The target is a GntR-family transcriptional regulator from Verrucomicrobiota: MLLHLNPQSGLPLYRQMLRQIQERIAGGQLKAGEQLPSVRELSASLGVNPLTVAKVYQLLERDGTVETRRGQGTFVAAGKKPLAPAAQGRLLQPAVDQVVGEALHLGLPLSELQRLIEKTYADKSR

The starting design is a 64-residue minibinder: PKSSDAEFSRIAIRFARIADRLREEGGDPADLRRVLGAFERFVESPDDEAFFREAEAVLREFEQ

Predicted complex (target, then binder):
């Protein structure tokens, strides 16, 4: 599992990890019953302290998002389903409002905003 | 190797749960230091029998 951590963001690494794992589940990239990497594997892959990874998994387990099975590992909880596109859109609405508001203040045409969104999406999808 | 990684994960998550509880409940700072210290020693030498016993003893104490 590849996560995109930014130590310079001012947000603790465990909160970045927590958010990104939850987003992958909401988007359907991690499905119900799917196994997450072990604490040791993820710690080594990301270069983070094992207790940080364990904290993320503990918080996900407390929230009912994952479950740990003795001798087998940690899994996305049964019954987790990706959000429907409309619900995904509602989750993004505050960010969209902010971007559109700034574009209007700058006088940026809608066509230019659309082009920036398309380019950014393409760049981050690679 | 996979069962070893799974057991490590289970122990680590249990330690994280205890640490989280002690922080939230305003537990004795000395207890939190002891829990984190035992986990650090276990992580550094997971095959060390004394550190494993210490980890299990700490987990049993705080989990009831």
């Amino acid at each position: 599992m590849l996560l995109h951590l930014n130590p310079q963001s001012g947000l603790p690494l465990y909160r970045q990890m927590l958010r990104q794992i939850q987003e992958r589940i909401a988007g359907g990239q991690l499905k119900a019953g799917e196994q997450l990497p072990s604490v040791r594997e993820l710690s080594a892959s990301l270069g983070v302290n094992p207790l940080t990874v364990a904290k993320v998994y503990q918080l996900l387990e407390r929230d009912g998002t994952v479950e740990t099975r003795r001798g087998q590992g940690t899994f996305v909880a049964a019954g987790k389903k990706p959000l429907a596109p409309a619900a995904q859109g509602r989750l993004l609405q505050p960010a969209v409002d902010q971007v559109v508001g700034e574009a209007l203040h700058l006088g940026l045409p809608l066509s230019e905003l659309q082009r920036l969104i398309e380019k950014t999406y393409a760049d981050k999808s690679r | 190797p996979k069962s070893s990684d799974a057991e490590f994960s289970r122990i680590a998550i249990r330690f994280a749960r205890i640490a989280d509880r002690l922080r939230e409940e305003g537990g004795d700072p000395a207890d939190l230091r002891r829990v984190l210290g035992a986990f650090e020693r276990f992580v550094e030498s997971p095959d060390d029998e004394a550190f494993f016993r210490e980890a299990e003893a700490v987990l049993r104490e705080f989990e009831q």

The binder's first helix lies across target Ser38 to Glu41, a helical stretch from Pro50 to Arg62, and the Arg70 to Gln72 turn. All structures and changes in binding come from computation, and no measurement has confirmed them. Mutated residues are always the binder's, and the residues they touch are the target's.

## Positions 20, 23 and 55

What does D20Q+R23K+A55V do? Asp20 forms a salt bridge with Arg62, Arg23 sits near the like-charged Lys55, and binder Ala55 has no steady contact.

The mutant is predicted to be harmless but is not kept. Gln20 only grazes the target and Lys23 still faces Lys55, so the lost bridge seems dispensable.

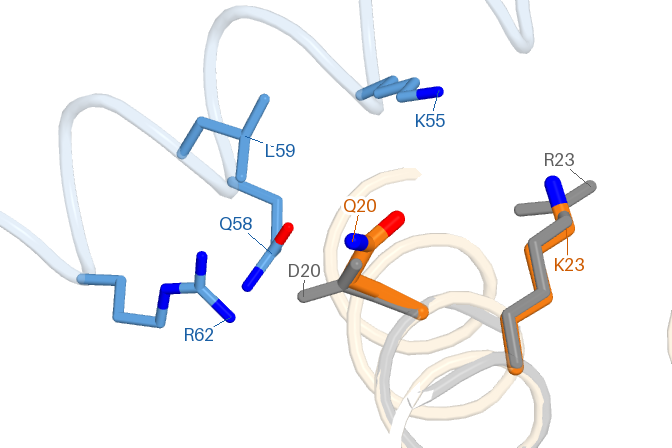
D20Q and R23K near target Lys55, Gln58 and Arg62, with old side chains gray, new ones orange and target residues blue. These views use one predicted model apiece and draw its polar contacts as dashes; the description keeps to bonds found in a majority of the models.

## Positions 13, 17 and 20

How does I13M+R17K+D20F fare? Ile13 packs against Ala54, Tyr57 and Gln58, Arg17 touches Gln58 and pairs with Glu61, and Asp20 pairs with Arg62.

This combination is predicted to be harmless, and the starting design stays. Salt bridges to Glu61 and Arg62 disappear, but Met13 covers Ala54, Tyr57 and Glu61 while Phe20 rests on Lys55, perhaps compensating.

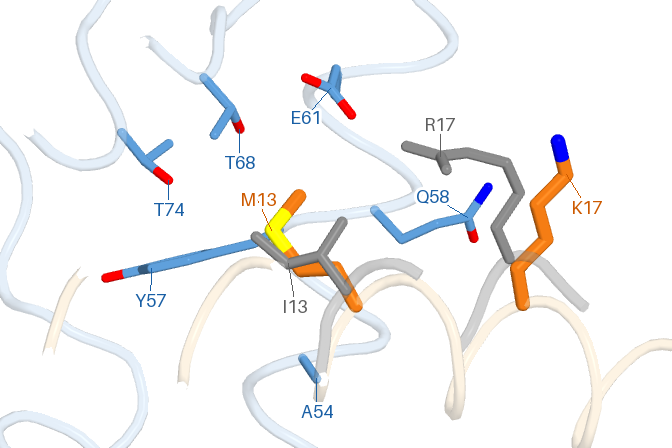
I13M and R17K beside target Ala54, Tyr57, Gln58 and Glu61.

## Position 3

What about S3V, where the loop residue Ser3 just brushes Gly71?

It is predicted to be helpful and becomes the best design so far. The backbones of binder Val3 and Ser4 now hydrogen-bond to Arg40, and binder Ala12 meets Val39. Valine may favor a loop shape that presents this backbone.

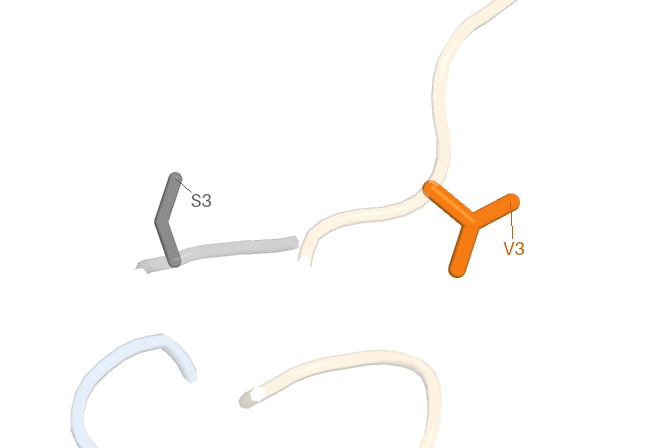
S3V, with the old binder laid onto the new pose.

## Positions 9 and 44

What follows from S9D+E44K? Ser9 packs against Val39 and hydrogen-bonds to its backbone, while Glu44 has no steady partner.

The prediction is a harmless change, which is not adopted. Asp9 preserves the hydrogen bond, probably the main job here, and adds contact with Ser38, though binder Ala12 leaves Val39.

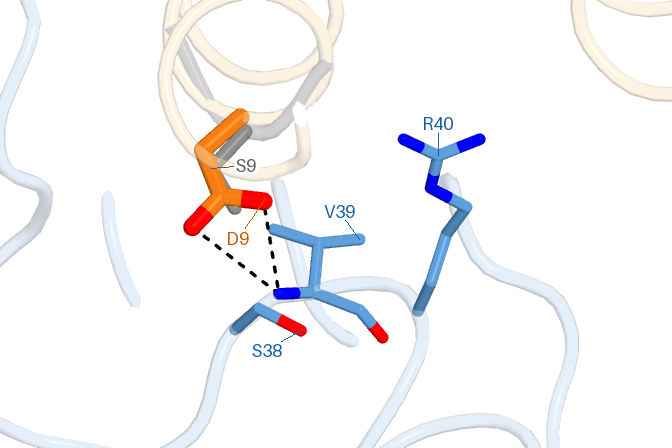
S9D beside target Ser38, Val39 and Arg40.

## Positions 6 and 8

What does A6N+F8S do? Ala6 lies against Gly71 and Gln72, and Phe8 against Val39, Arg40 and Pro50.

The pair is predicted to be harmful. Asn6 gains a hydrogen bond to the Gln72 backbone, but Ser8 makes no steady contact and the binder loop releases Arg40. Losing the ring's nonpolar surface is a likely cause, though neither mutation is tested alone.

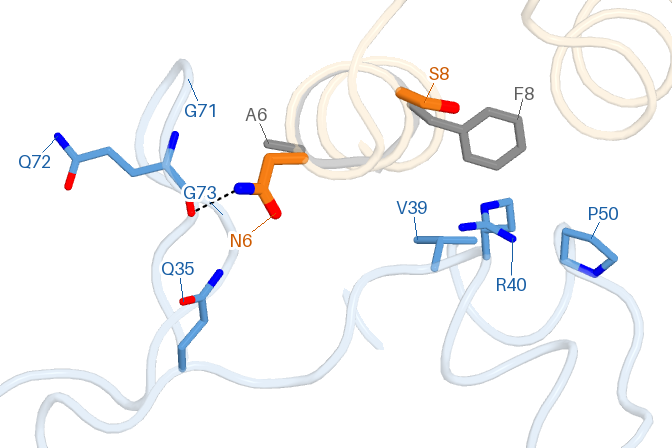
A6N and F8S near target Val39, Arg40, Pro50 and Gln72.

## Positions 9 and 10

How does S9T+R10Y fare? Ser9 bonds to the Val39 backbone, and Arg10 touches Thr68 and the similarly charged Arg70.

Predicted to be helpful, both mutations join the best design so far. Thr9 keeps the bond, Tyr10 packs against Arg70, and binder Glu7 gains a salt bridge to that arginine. Relief of charge repulsion plausibly contributes.

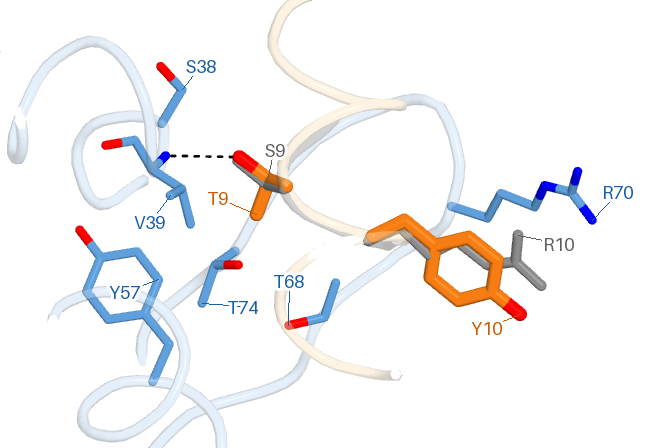
S9T and R10Y near target Val39, Thr68 and Arg70.

## Positions 16 and 43

What happens with A16R+V43M? Ala16 sits against Ala54 and Lys55, and Val43 against Pro50.

This mutant is predicted to be very harmful. Arg16 reaches Leu51 but brings positive charge beside Lys55, and Met43 stays on Pro50. Binder Phe8 loses Pro50 and binder Arg17 loses Gln58, suggesting that the larger side chains crowd the interface.

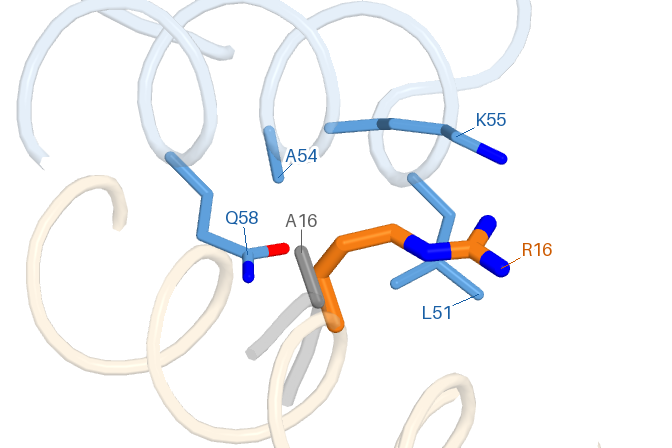
A16R beside target Leu51, Ala54, Lys55 and Gln58.

## Positions 1, 23 and 40

What about P1F+R23I+E40D? Arg23 lies near Lys55, while Pro1 and binder Glu40 lack steady contacts.

The set is predicted to be harmless and is left behind. None of the new residues engages the target. The like-charge pairing with Lys55 goes, but another appears between binder Arg14 and Arg70.

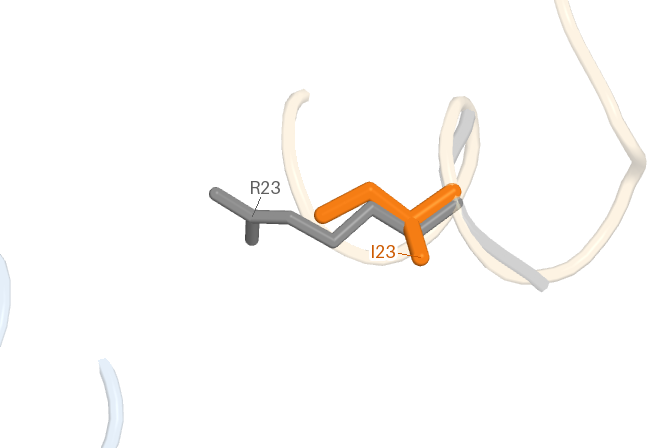
R23I, with no target residue close enough to draw.

## Position 56

Does E56L matter, given that Glu56, in the third helix, has no steady target contact?

It is predicted to be harmless and is not retained. Leu56 also stays off the target, which probably explains the indifference.

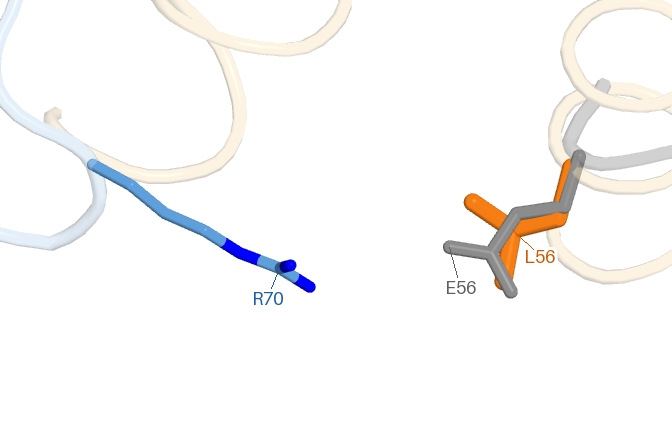
E56L, shown with target Arg70.

## Positions 5, 6 and 12

What does D5Y+A6Q+A12V do? Asp5 touches Ser38 and pairs with Arg40 near Glu41, Ala6 meets Gly71 and Gln72, and Ala12 meets Val39.

The predicted effect is severely harmful, leaving no reliable binding pose. Tyrosine cannot form the salt bridge, and each replacement adds bulk, but the individual effects cannot be separated.

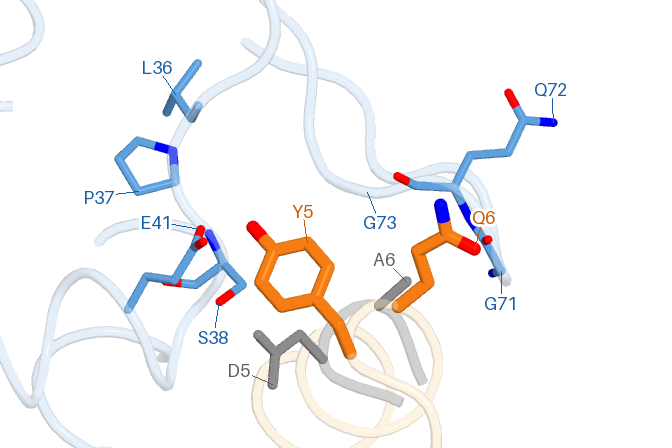
D5Y and A6Q, laid onto the earlier design's pose, near target Ser38, Glu41, Gly71 and Gln72.

## Positions 3, 9 and 24

How does V3F+T9V+E24M fare? Val3 bonds to Arg40 through its backbone, Thr9 bonds to the Val39 backbone, and Glu24 pairs with Arg62.

It is predicted to be very harmful, and the binder cannot be placed with confidence. Valine lacks threonine's hydrogen-bonding hydroxyl, a plausible cause, although the other mutations may share responsibility.

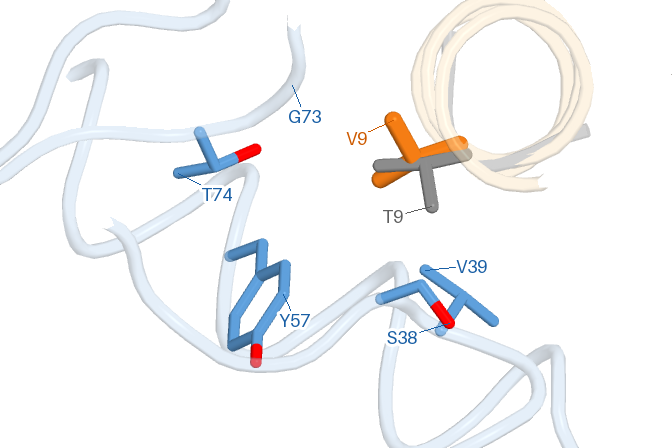
T9V near target Ser38, Val39 and Tyr57.

## Positions 7, 13 and 39

What follows from E7D+I13T+F39Y? Glu7 pairs with Arg70, Ile13 packs against Tyr57, Gln58 and Thr68, and binder Phe39 covers Pro50 and Leu51.

Together they are predicted to be harmful. Asp7 loses the bridge, Thr13 only skims its neighbors, and Tyr39 keeps Leu51 but not Pro50. Thinner nonpolar packing may be the cost.

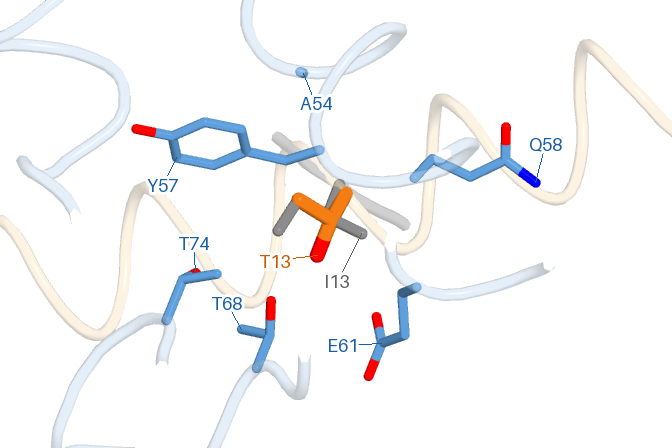
I13T among target Ala54, Tyr57, Gln58 and Thr68.

## Positions 20, 43 and 44

What about D20G+V43A+E44R? Asp20 now only grazes Gln58 and Leu59, Val43 touches Pro50, and Glu44 has no steady partner.

This mutant is predicted to be helpful and becomes the best design so far. None of the new residues makes steady contact, so the contacts do not explain the gain.

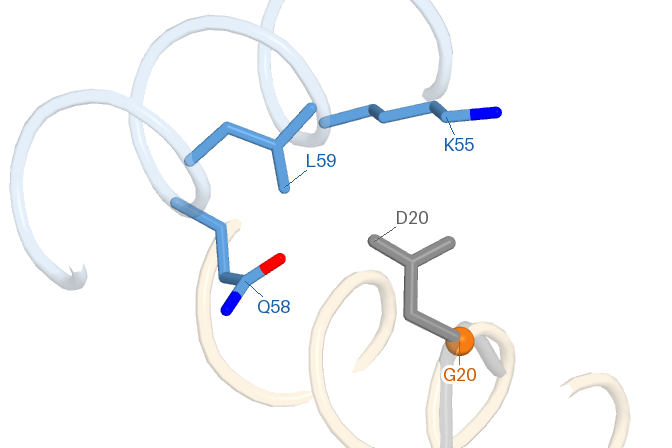
D20G near target Lys55, Gln58 and Leu59.

## Positions 7 and 24

What does E7D+E24D do to the glutamates that pair with Arg70 and Arg62, respectively?

Shortening them is predicted to be harmless, and the glutamates stay. Both salt bridges lapse, so they appear to add little. This also points to I13T or F39Y as the earlier trouble.

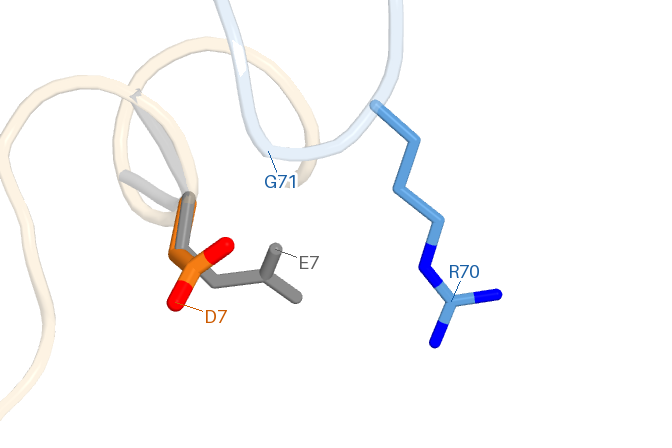
E7D near target Arg70 and Gly71.

## Position 10

How does Y10K fare, replacing the ring that lies against Arg70?

The swap is predicted to be harmful. Lys10 touches Thr68 and Arg70, and binder Glu7 loses its bridge. As with the original arginine, a positive side chain seems to suit Arg70 less than an aromatic ring does.

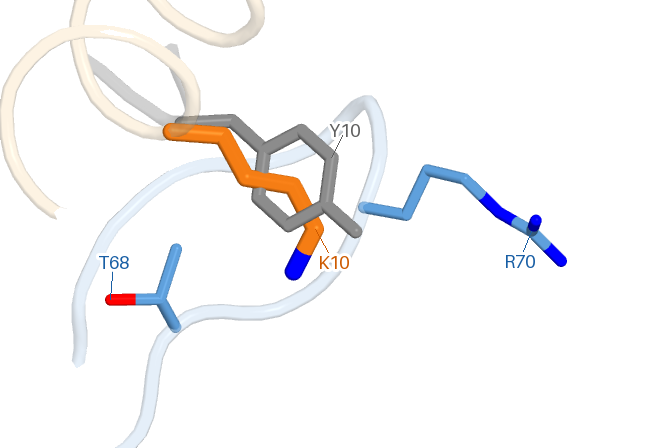
Y10K beside target Thr68 and Arg70.

## Positions 9 and 23

What happens with T9D+R23E? Thr9 bonds to the Val39 backbone, and Arg23 now has no steady contact.

The result is predicted to be harmless, and neither mutation is kept. Asp9 again maintains the hydrogen bond, apparently enough here, while Glu23 hardly reaches Lys55.

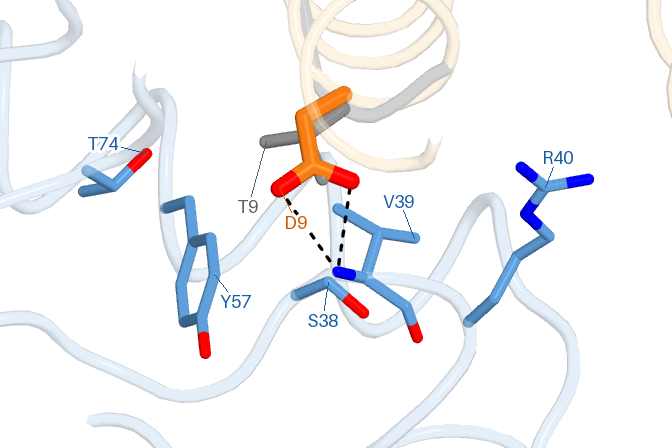
T9D beside target Ser38, Val39 and Arg40.

## Positions 4 and 24

What about S4M+E24N? The Ser4 backbone bonds to Arg40, and Glu24 pairs with Arg62.

Strongly harmful is the prediction, with no dependable pose. Since Asp24 gave up the bridge without penalty, methionine disturbing the loop is a reasonable suspect, but losing the charge at 24 could also matter.

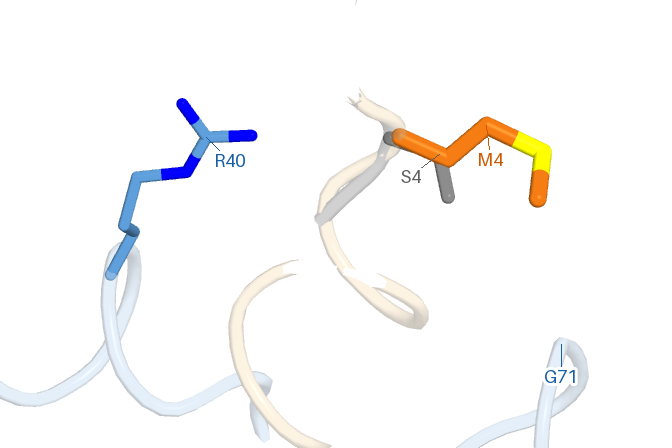
S4M, laid onto the earlier design's pose, near target Arg40 and Gly71.

## Position 13

What does I13G do, where Ile13 nestles among Ala54, Tyr57, Gln58 and Thr68?

This single mutation is predicted to be very harmful. Gly13 only brushes Ala54 and Gln58, probably leaving the patch unfilled, and glycine may also weaken the helix.

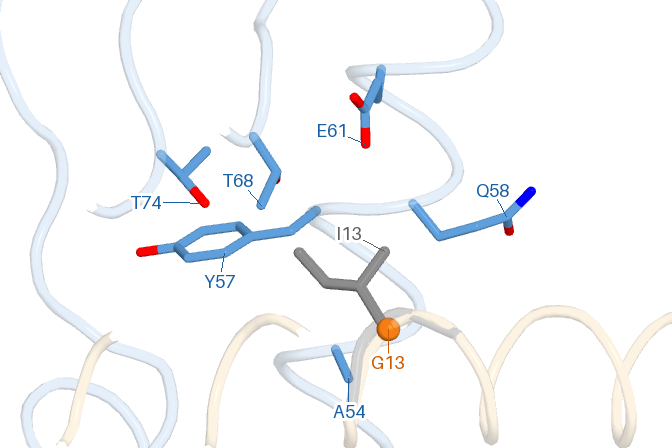
I13G among target Ala54, Tyr57, Gln58 and Thr68.

## What this target wants

The best design overall carries S3V+S9T+R10Y+D20G+V43A+E44R and is predicted to bind far better than the start: PKVSDAEFTYIAIRFARIAGRLREEGGDPADLRRVLGAFERFARSPDDEAFFREAEAVLREFEQ

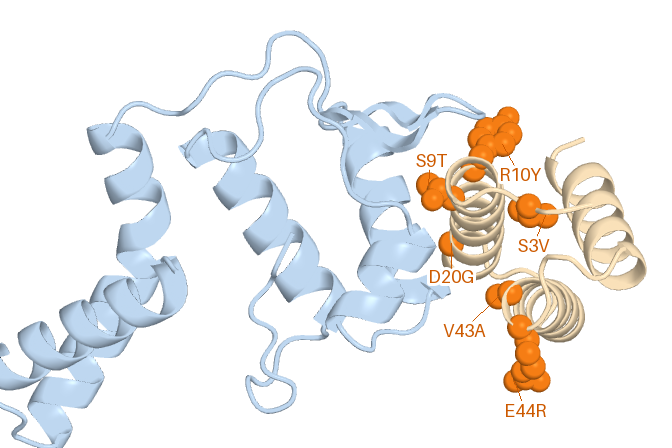
The final complex, target pale blue and binder pale orange, with changed side chains as orange spheres.

The predictions favor an interface carried by the binder's first helix and preceding loop. The clearest preferences are a sizeable nonpolar side chain at 13, tyrosine at 10 against target Arg70, and valine at 3, with the loop backbone bonding to target Arg40.

Combined mutants suggest keeping a hydrogen-bonding side chain at 9 for the target's Val39 backbone, along with binder Ser4, Asp5, Phe8 and Phe39, and small residues at 6, 12 and 16. The salt bridges from binder positions 7, 17, 20 and 24 appear individually less important.

The predictions disfavor shrinking 8 or 13, adding bulk at the close-fitting alanines, and placing positive charge at 10 or 16, beside the target's own positive residues.